# Fitting a helical minibinder to a subtilisin inhibitor domain

An exposed β-sheet poses a mixed problem: a binder has to cover methionine and tyrosine side chains while accommodating the serines and charged groups beside them. Here the sheet belonged to a subtilisin inhibitor domain-containing protein from Actinomadura sp. NAK00032. All structures and binding outcomes below were computed, not measured.

Target sequence: MHMSRARHRWAAVLAGMAVLAPAAPARAAGPAGPVGSYMLTLVHETGPRIERSLYCDPDGGTLIDASRACDQLRPVHGRIERIPARAGACTLQHAPVRVIARGSWNGRPRNFARTYPNQCVAVRDTGGILFGG

Starting 69-residue minibinder: LTEEQKEELEQAEKEYSEFLKEFMEFLKSDKKSGKGITEEEIERVEKNMERNQKNYIKELRKELEKQNQ

This is the structural model for those sequences.
Amino acid sequence: MHMSRARHRWAAVLAGMAVLAPAAPARAAGPAGPVGSYMLTLVHETGPRIERSLYCDPDGGTLIDASRACDQLRPVHGRIERIPARAGACTLQHAPVRVIARGSWNGRPRNFARTYPNQCVAVRDTGGILFGG
Amino acid sequence: LTEEQKEELEQAEKEYSEFLKEFMEFLKSDKKSGKGITEEEIERVEKNMERNQKNYIKELRKELEKQNQ
Repeated sequence: MHMSRARHRWAAVLAGMAVLAPAAPARAAGPAGPVGSYMLTLVHETGPRIERSLYCDPDGGTLIDASRACDQLRPVHGRIERIPARAGACTLQHAPVRVIARGSWNGRPRNFARTYPNQCVAVRDTGGILFGG
Repeated sequence: LTEEQKEELEQAEKEYSEFLKEFMEFLKSDKKSGKGITEEEIERVEKNMERNQKNYIKELRKELEKQNQ
């Protein structure tokens, strides 16, 4: 993706500095529609491809526990990589999975892709909800 | 706007439009979940996402114009 990440990070930094500039009126763009939308994919190396949809505010989609997933995304403005990992141990079994999210939060791209040694680690390290169902 | 900035706006809009198209096709065709999302909900989601895209592109353009002024 040839997104201008420096400019996107720059805009995000300025939005973060909005704490210092409280006159910024609205962070949410869609009062009547979903703030976030995601296509979530989990691919086992030799197994099935699992696809789920998620949208937030209002919360819905085919993902199980959509509202809990949205609760994890709201504090981090839809940035999956910033969701705290869930505590817990996983086996060391090697059964690689790739997780992919293509999404948007207030119109801004929110993409995430990572390979994990097994599904337990993938689910745990992304907060326990987004790729658990 | 510079030519690089125009390309950035066009690319951002194109990427969102491609995502929107794929997301809407996924919602329309996916019956595996058993959730039974209605056509009215799908249309509402689509309209709201289009509105969010336009607002984001508008904000991005304004930020880029300020960088040049």

The binder's first helix laid Phe19, Phe23 and Phe26 around target Met39, while its second reached the target loops at Pro34 and Gly107. Each candidate was made from, and compared with, the best design so far, called the template.

## 1. Glu15→Lys/Asn52→Leu

Glu15→Lys/Asn52→Leu in the binder was expected to lower affinity. Binder Asn52 had hydrogen-bonded to the backbone of target Pro34, whereas Glu15 had no stable partner. Leucine's side chain cannot make that bond, a plausible cost, but the mutations came together and the candidate could not be placed reliably.

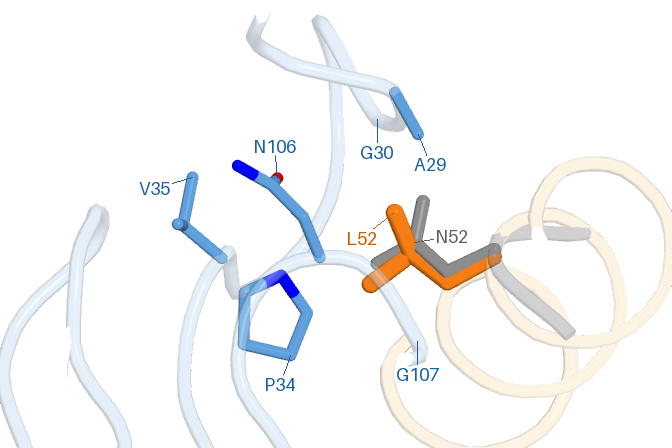
Binder Asn52→Leu, old side chain gray and new orange, with target residues including Pro34 and Gly107 in blue. Each close-up shows one of several predicted models, with close polar atoms joined by dashes; only those that persist from model to model count as bonds in the text.

## 2. Leu27→Asp/Ser33→Asn

Against the template, Leu27→Asp/Ser33→Asn was logged as worse in predicted binding. Binder Leu27 had only grazed target Ser53, and binder Ser33 target Thr62. No dependable binding mode emerged, and such marginal contacts did not explain the loss.

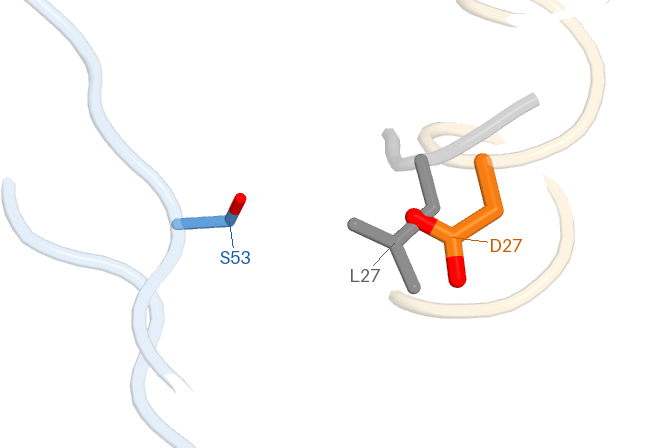
Binder Leu27→Asp beside target Ser53.

## 3. Phe26→Leu

The model indicated that Phe26→Leu strengthened the interface. The binder's phenylalanine had rested against target Met39, Glu51, Arg52 and Ser53, and leucine kept all but Arg52. The binder shifted, and its Phe19 left target Ser104. A smaller side chain may have let the helix settle more comfortably. This candidate became the template.

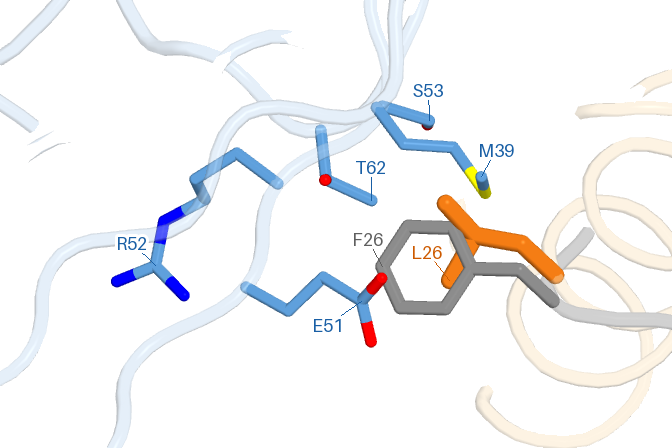
Binder Phe26→Leu with target Met39, Glu51, Arg52 and Ser53.

## 4. Phe23→Ile/Val45→Tyr

With Phe23→Ile/Val45→Tyr in place, predicted binding fell sharply. Binder Phe23 had covered target Ser37, Tyr38, Met39 and Tyr55, while binder Val45 met target Pro34. The new arrangement was uncertain. Isoleucine may have failed to replace the broad ring, or tyrosine may have crowded the loop.

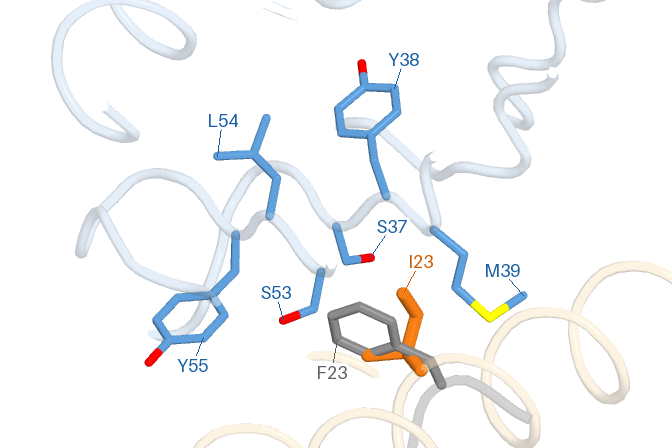
Binder Phe23→Ile with target Ser37, Tyr38, Met39 and Tyr55.

## 5. Asp30→Leu

Asp30→Leu made computed binding much weaker. Binder Asp30 had hydrogen-bonded to target Ser53 and leaned on target Thr62. With leucine there was no trustworthy pose, suggesting that this template needed a polar anchor in the area and had nothing to replace it.

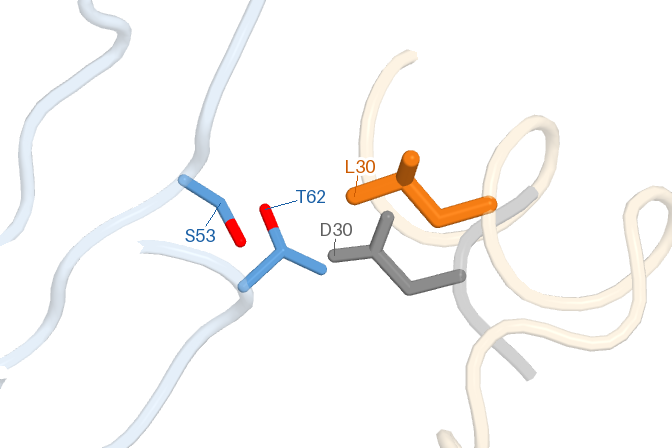
Binder Asp30→Leu with target Ser53 and Thr62.

## 6. Glu18→Ala/Tyr56→Asp

Glu18→Ala/Tyr56→Asp was expected to reduce affinity greatly. Binder Glu18 had made no lasting contact, but binder Tyr56 had lain along target Gly107, Arg108 and Pro109. Replacing that ring with a short carboxylate was the likelier cause, although the complex was too uncertain to inspect.

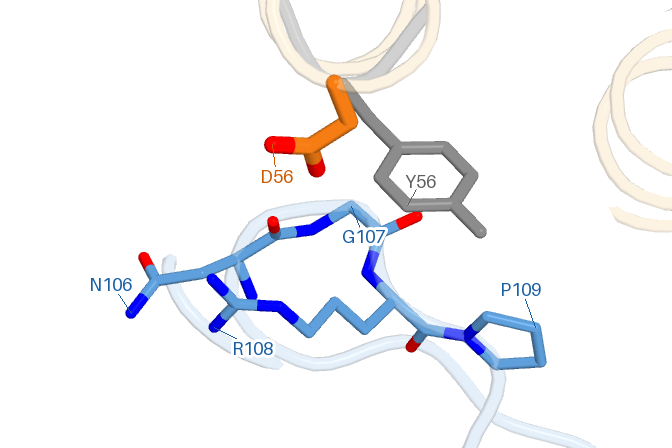
Binder Tyr56→Asp with target Gly107, Arg108 and Pro109.

## 7. Asp30→Asn/Val45→Thr

Asp30→Asn/Val45→Thr was logged as about equivalent to the template in predicted binding. Binder Asn30 retained the hydrogen bond to target Ser53 and the contact with Thr62, and binder Thr45 still met target Pro34. Binder Phe19 regained target Ser104 as binder Tyr56 lost target Pro109. Hydrogen bonding at position 30 thus seemed to matter more than charge. Neither mutation was kept.

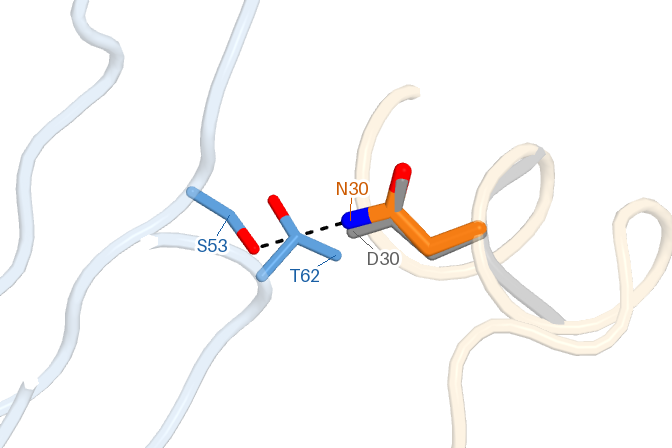
Binder Asp30→Asn with target Ser53 and Thr62.

## 8. Glu22→Val/Leu27→Ile

According to the model, Glu22→Val/Leu27→Ile severely weakened the interface. Binder Glu22 had touched target Met39 and formed a salt bridge with Arg102, while binder Leu27 sat against target Tyr55. No convincing pose remained. Valine cannot form the bridge, and both new residues are β-branched, which may also have disfavored the helix.

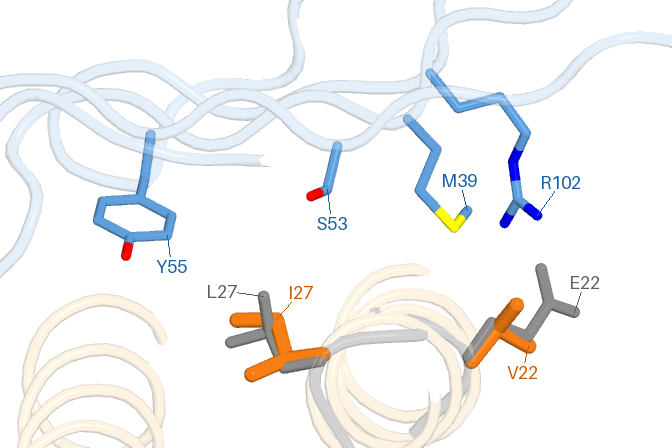
Binder Glu22→Val/Leu27→Ile with target Met39, Tyr55 and Arg102.

## 9. Met49→Ile/Tyr56→Asp

With Met49→Ile/Tyr56→Asp in place, modelled binding dropped steeply. Binder Met49 had contacted target Ser37, and binder Tyr56 the target stretch from Gly107 to Pro109. New contacts could not be assigned. A second large loss involving Asp56 pointed toward the missing tyrosine, without clearing Ile49.

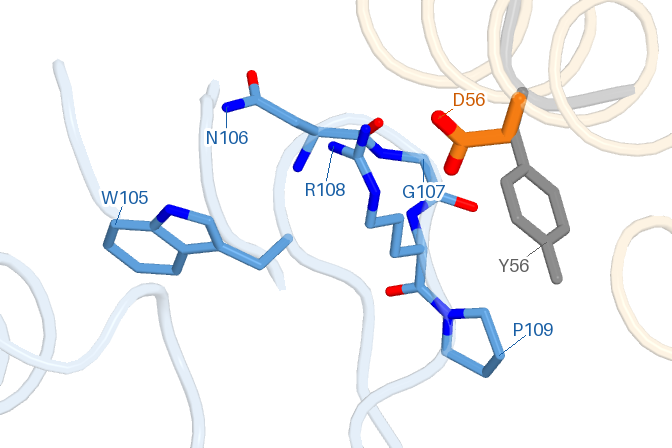
Binder Tyr56→Asp with target Trp105 through Pro109.

## 10. Leu27→Gly/Asp30→Gly

Leu27→Gly/Asp30→Gly made predicted binding far weaker. It removed the binder side chains that had met target Tyr55, Ser53 and Thr62, and left the pose unresolved. Lost packing, the missing Ser53 hydrogen bond and a more flexible helix could all have contributed.

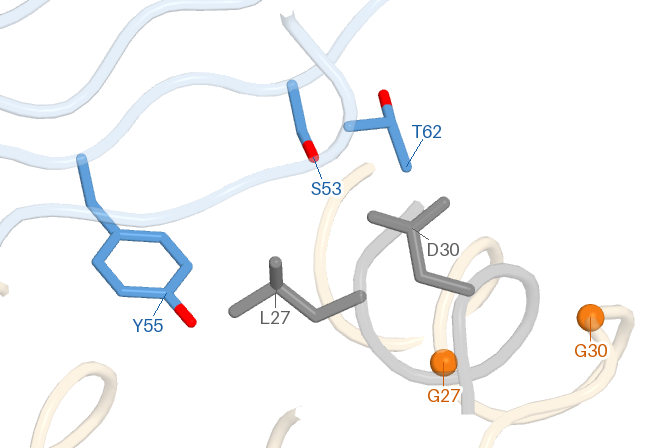
Binder Leu27→Gly/Asp30→Gly with target Ser53, Tyr55 and Thr62.

## 11. Glu22→Trp

Glu22→Trp in the binder was expected to lower affinity drastically. Tryptophan could not reproduce glutamate's salt bridge to target Arg102, and no reliable complex emerged. This single mutation supported a role for the charge pair, though excess bulk near target Met39 was another possible cause.

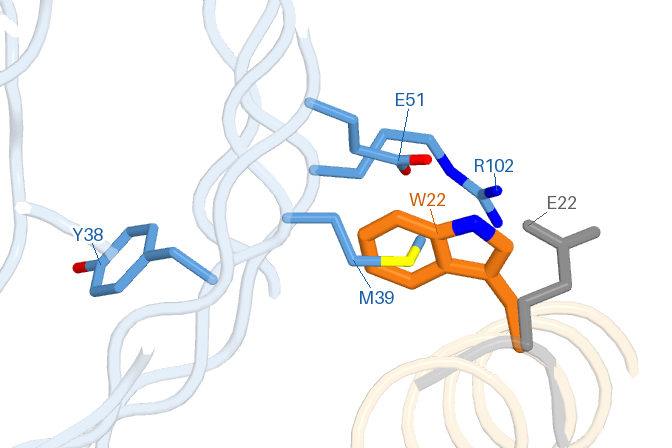
Binder Glu22→Trp with target Met39, Glu51 and Arg102.

## 12. Ser29→Arg/Asp30→Leu

Relative to the template, Ser29→Arg/Asp30→Leu was logged as better in computed binding. Binder Ser29 had lacked a regular partner, whereas Arg29 formed a salt bridge with target Glu51. Binder Leu30 gave up aspartate's hydrogen bond and only brushed target Glu51, Ser53 and Thr62. As the pose moved, binder Phe19 traded target Ser37 for Ser104, binder Val45 traded target Pro34 for Tyr55, and binder Tyr16 left target Gly107.

Asp30→Leu alone had fared very poorly on the same template, so Arg29 made the difference, probably by supplying a replacement polar anchor. Both mutations were carried forward.

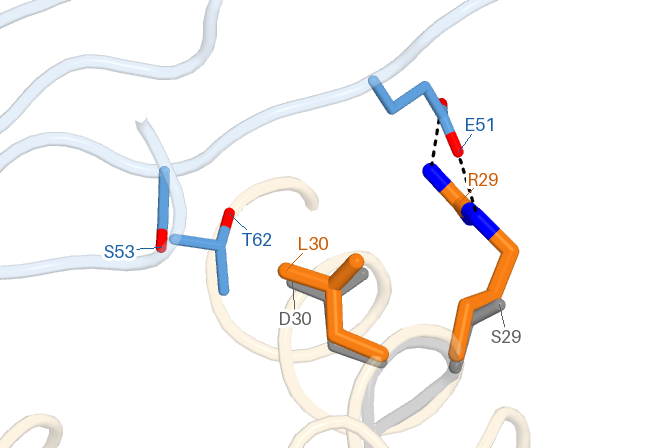
Binder Ser29→Arg/Asp30→Leu with target Glu51, Ser53 and Thr62.

## 13. Arg29→Asn/Tyr56→Ile

The model indicated that Arg29→Asn/Tyr56→Ile greatly weakened the interface. Binder Asn29 lost the bridge to target Glu51, and binder Ile56 reached target Gly107 but no longer Arg108. Among other rearrangements, binder Phe19 left target Arg102 and binder Lys35 approached the like-charged target Arg52. A new hydrogen bond from binder Glu41 to target Tyr55 apparently did not compensate. Either mutation could have been responsible.

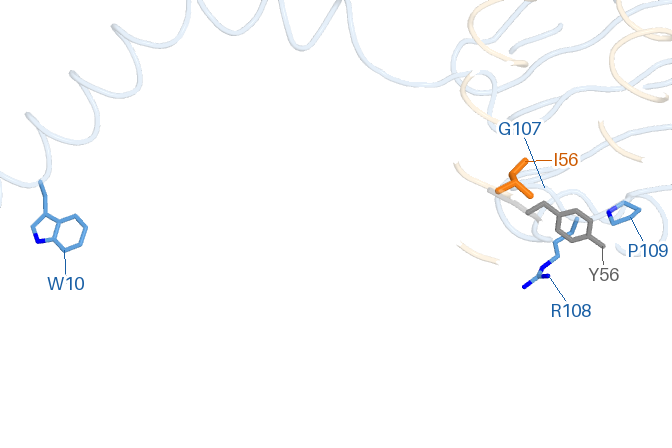
Binder Tyr56→Ile with target Gly107, Arg108 and Pro109.

## 14. Leu26→Gly/Ile37→Val

With Leu26→Gly/Ile37→Val in place, predicted binding rose. Binder Leu26 had pressed against target Met39 and Glu51, which glycine hardly reached, while binder position 37 skimmed target Thr62 before and after. Binder Leu27 and Leu30 took over target Met39 from binder Phe19 and Glu22.

Removing bulk at position 26 may have allowed this repacking, although Val37 was not tested separately. The gain came even as binder Asn52 lost its bond to target Pro34 and binder Lys35 neared target Arg52. Both mutations entered the template.

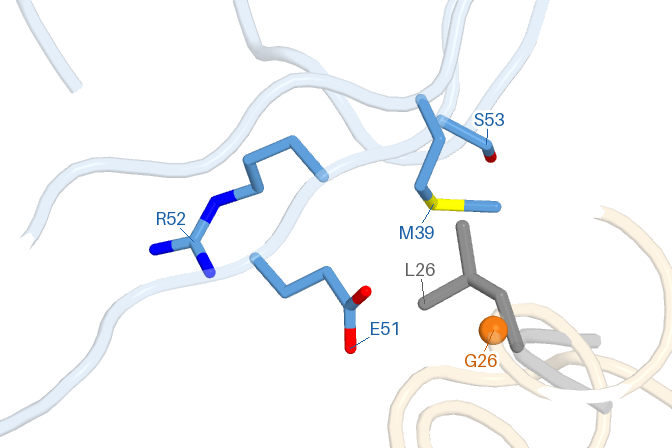
Binder Leu26→Gly with target Met39, Glu51, Arg52 and Ser53.

## 15. Val45→Glu/Lys62→Glu

Val45→Glu/Lys62→Glu made modelled binding stronger. Binder Glu45 lay against target Tyr55 as valine had, and binder position 62 still had no settled contact. Elsewhere, binder Tyr16 gained a hydrogen bond to the backbone of target Gly107 and packing against Pro109. Binder Glu41 hydrogen-bonded to target Tyr55, and binder Tyr56 left target Gly107.

Added negative charge may have suited this arginine-rich face, but neither new glutamate formed a salt bridge. Both were retained.

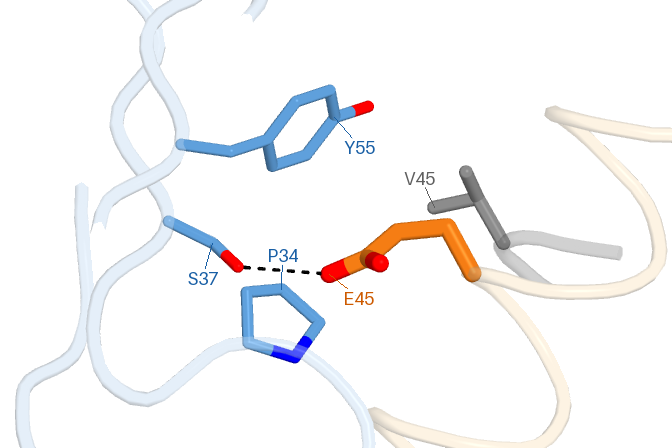
Binder Val45→Glu with target Pro34, Ser37 and Tyr55.

## 16. Glu63→Asp

Glu63→Asp was expected to leave affinity essentially intact. Binder Glu63 had made only glancing contact with target Arg108, so the shorter aspartate apparently lost little by falling out of reach. The template was unchanged.

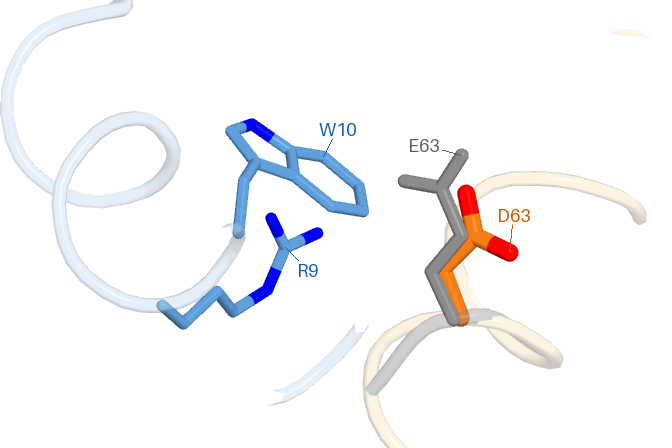
Binder Glu63→Asp with target Arg9 and Trp10.

## 17. Glu45→Val/Glu46→Lys

Glu45→Val/Glu46→Lys was logged as worse than the template in predicted binding. Binder position 45 still met target Tyr55 and position 46 remained unengaged, so the contacts offered no explanation. A less negative binder may have been less attracted to the target's arginines. The candidate was set aside.

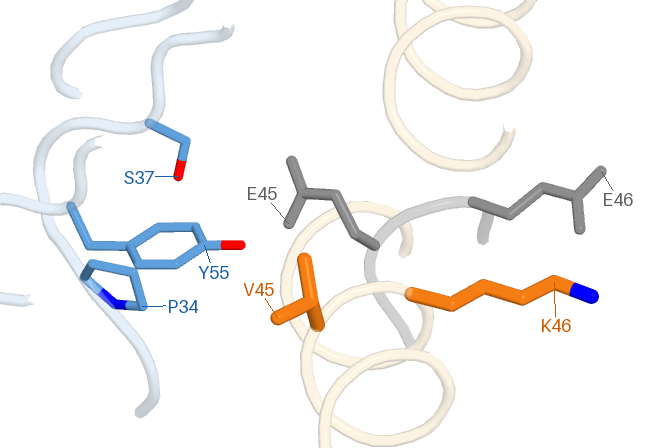
Binder Glu45→Val/Glu46→Lys with target Pro34, Ser37 and Tyr55.

## The resulting design and the target's preferences

Candidate 15 was the best overall, with a confidently modelled interface and far better predicted binding than the start. It carried Phe26→Gly/Ser29→Arg/Asp30→Leu/Ile37→Val/Val45→Glu/Lys62→Glu.

Final sequence: LTEEQKEELEQAEKEYSEFLKEFMEGLKRLKKSGKGVTEEEIEREEKNMERNQKNYIKELREELEKQNQ

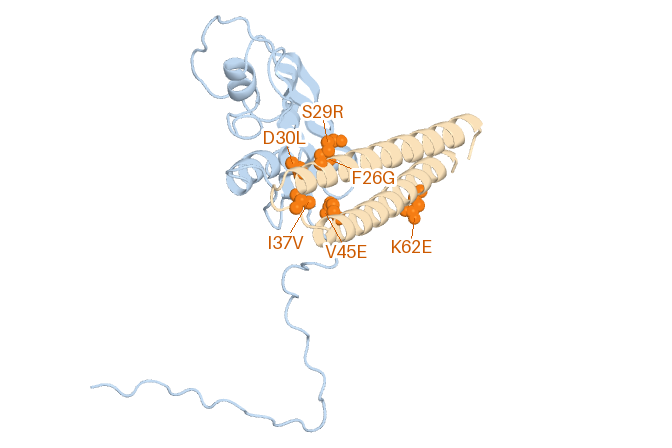
The final complex, with the target pale blue, the binder pale orange and side chains that differ from the start as orange spheres.

The predictions favored a hydrophobic center, with binder Phe19 over target Arg102 to Ser104, binder Phe23 across target Ser37 to Met39 and Tyr55, and binder Leu27 and Leu30 on target Met39. Less bulk at binder position 26 accompanied successive gains. The target's Gly107 to Pro109 stretch was served by binder Tyr16 and Tyr56.

Around that center, the predictions favored complementary charges: binder Glu22 with target Arg102, and binder Arg29 with target Glu51. The final model also paired binder Glu59 with target Arg108 and set binder Glu41 and Glu45 against target Tyr55.

They argued against replacing the binder's acid at 22 with a hydrophobic residue, and against removing the hydrogen bond at 30 without another polar anchor nearby. On the evidence of paired mutations only, they also disfavored losing the aromatic rings at 23 and 56 or making the second helix less acidic.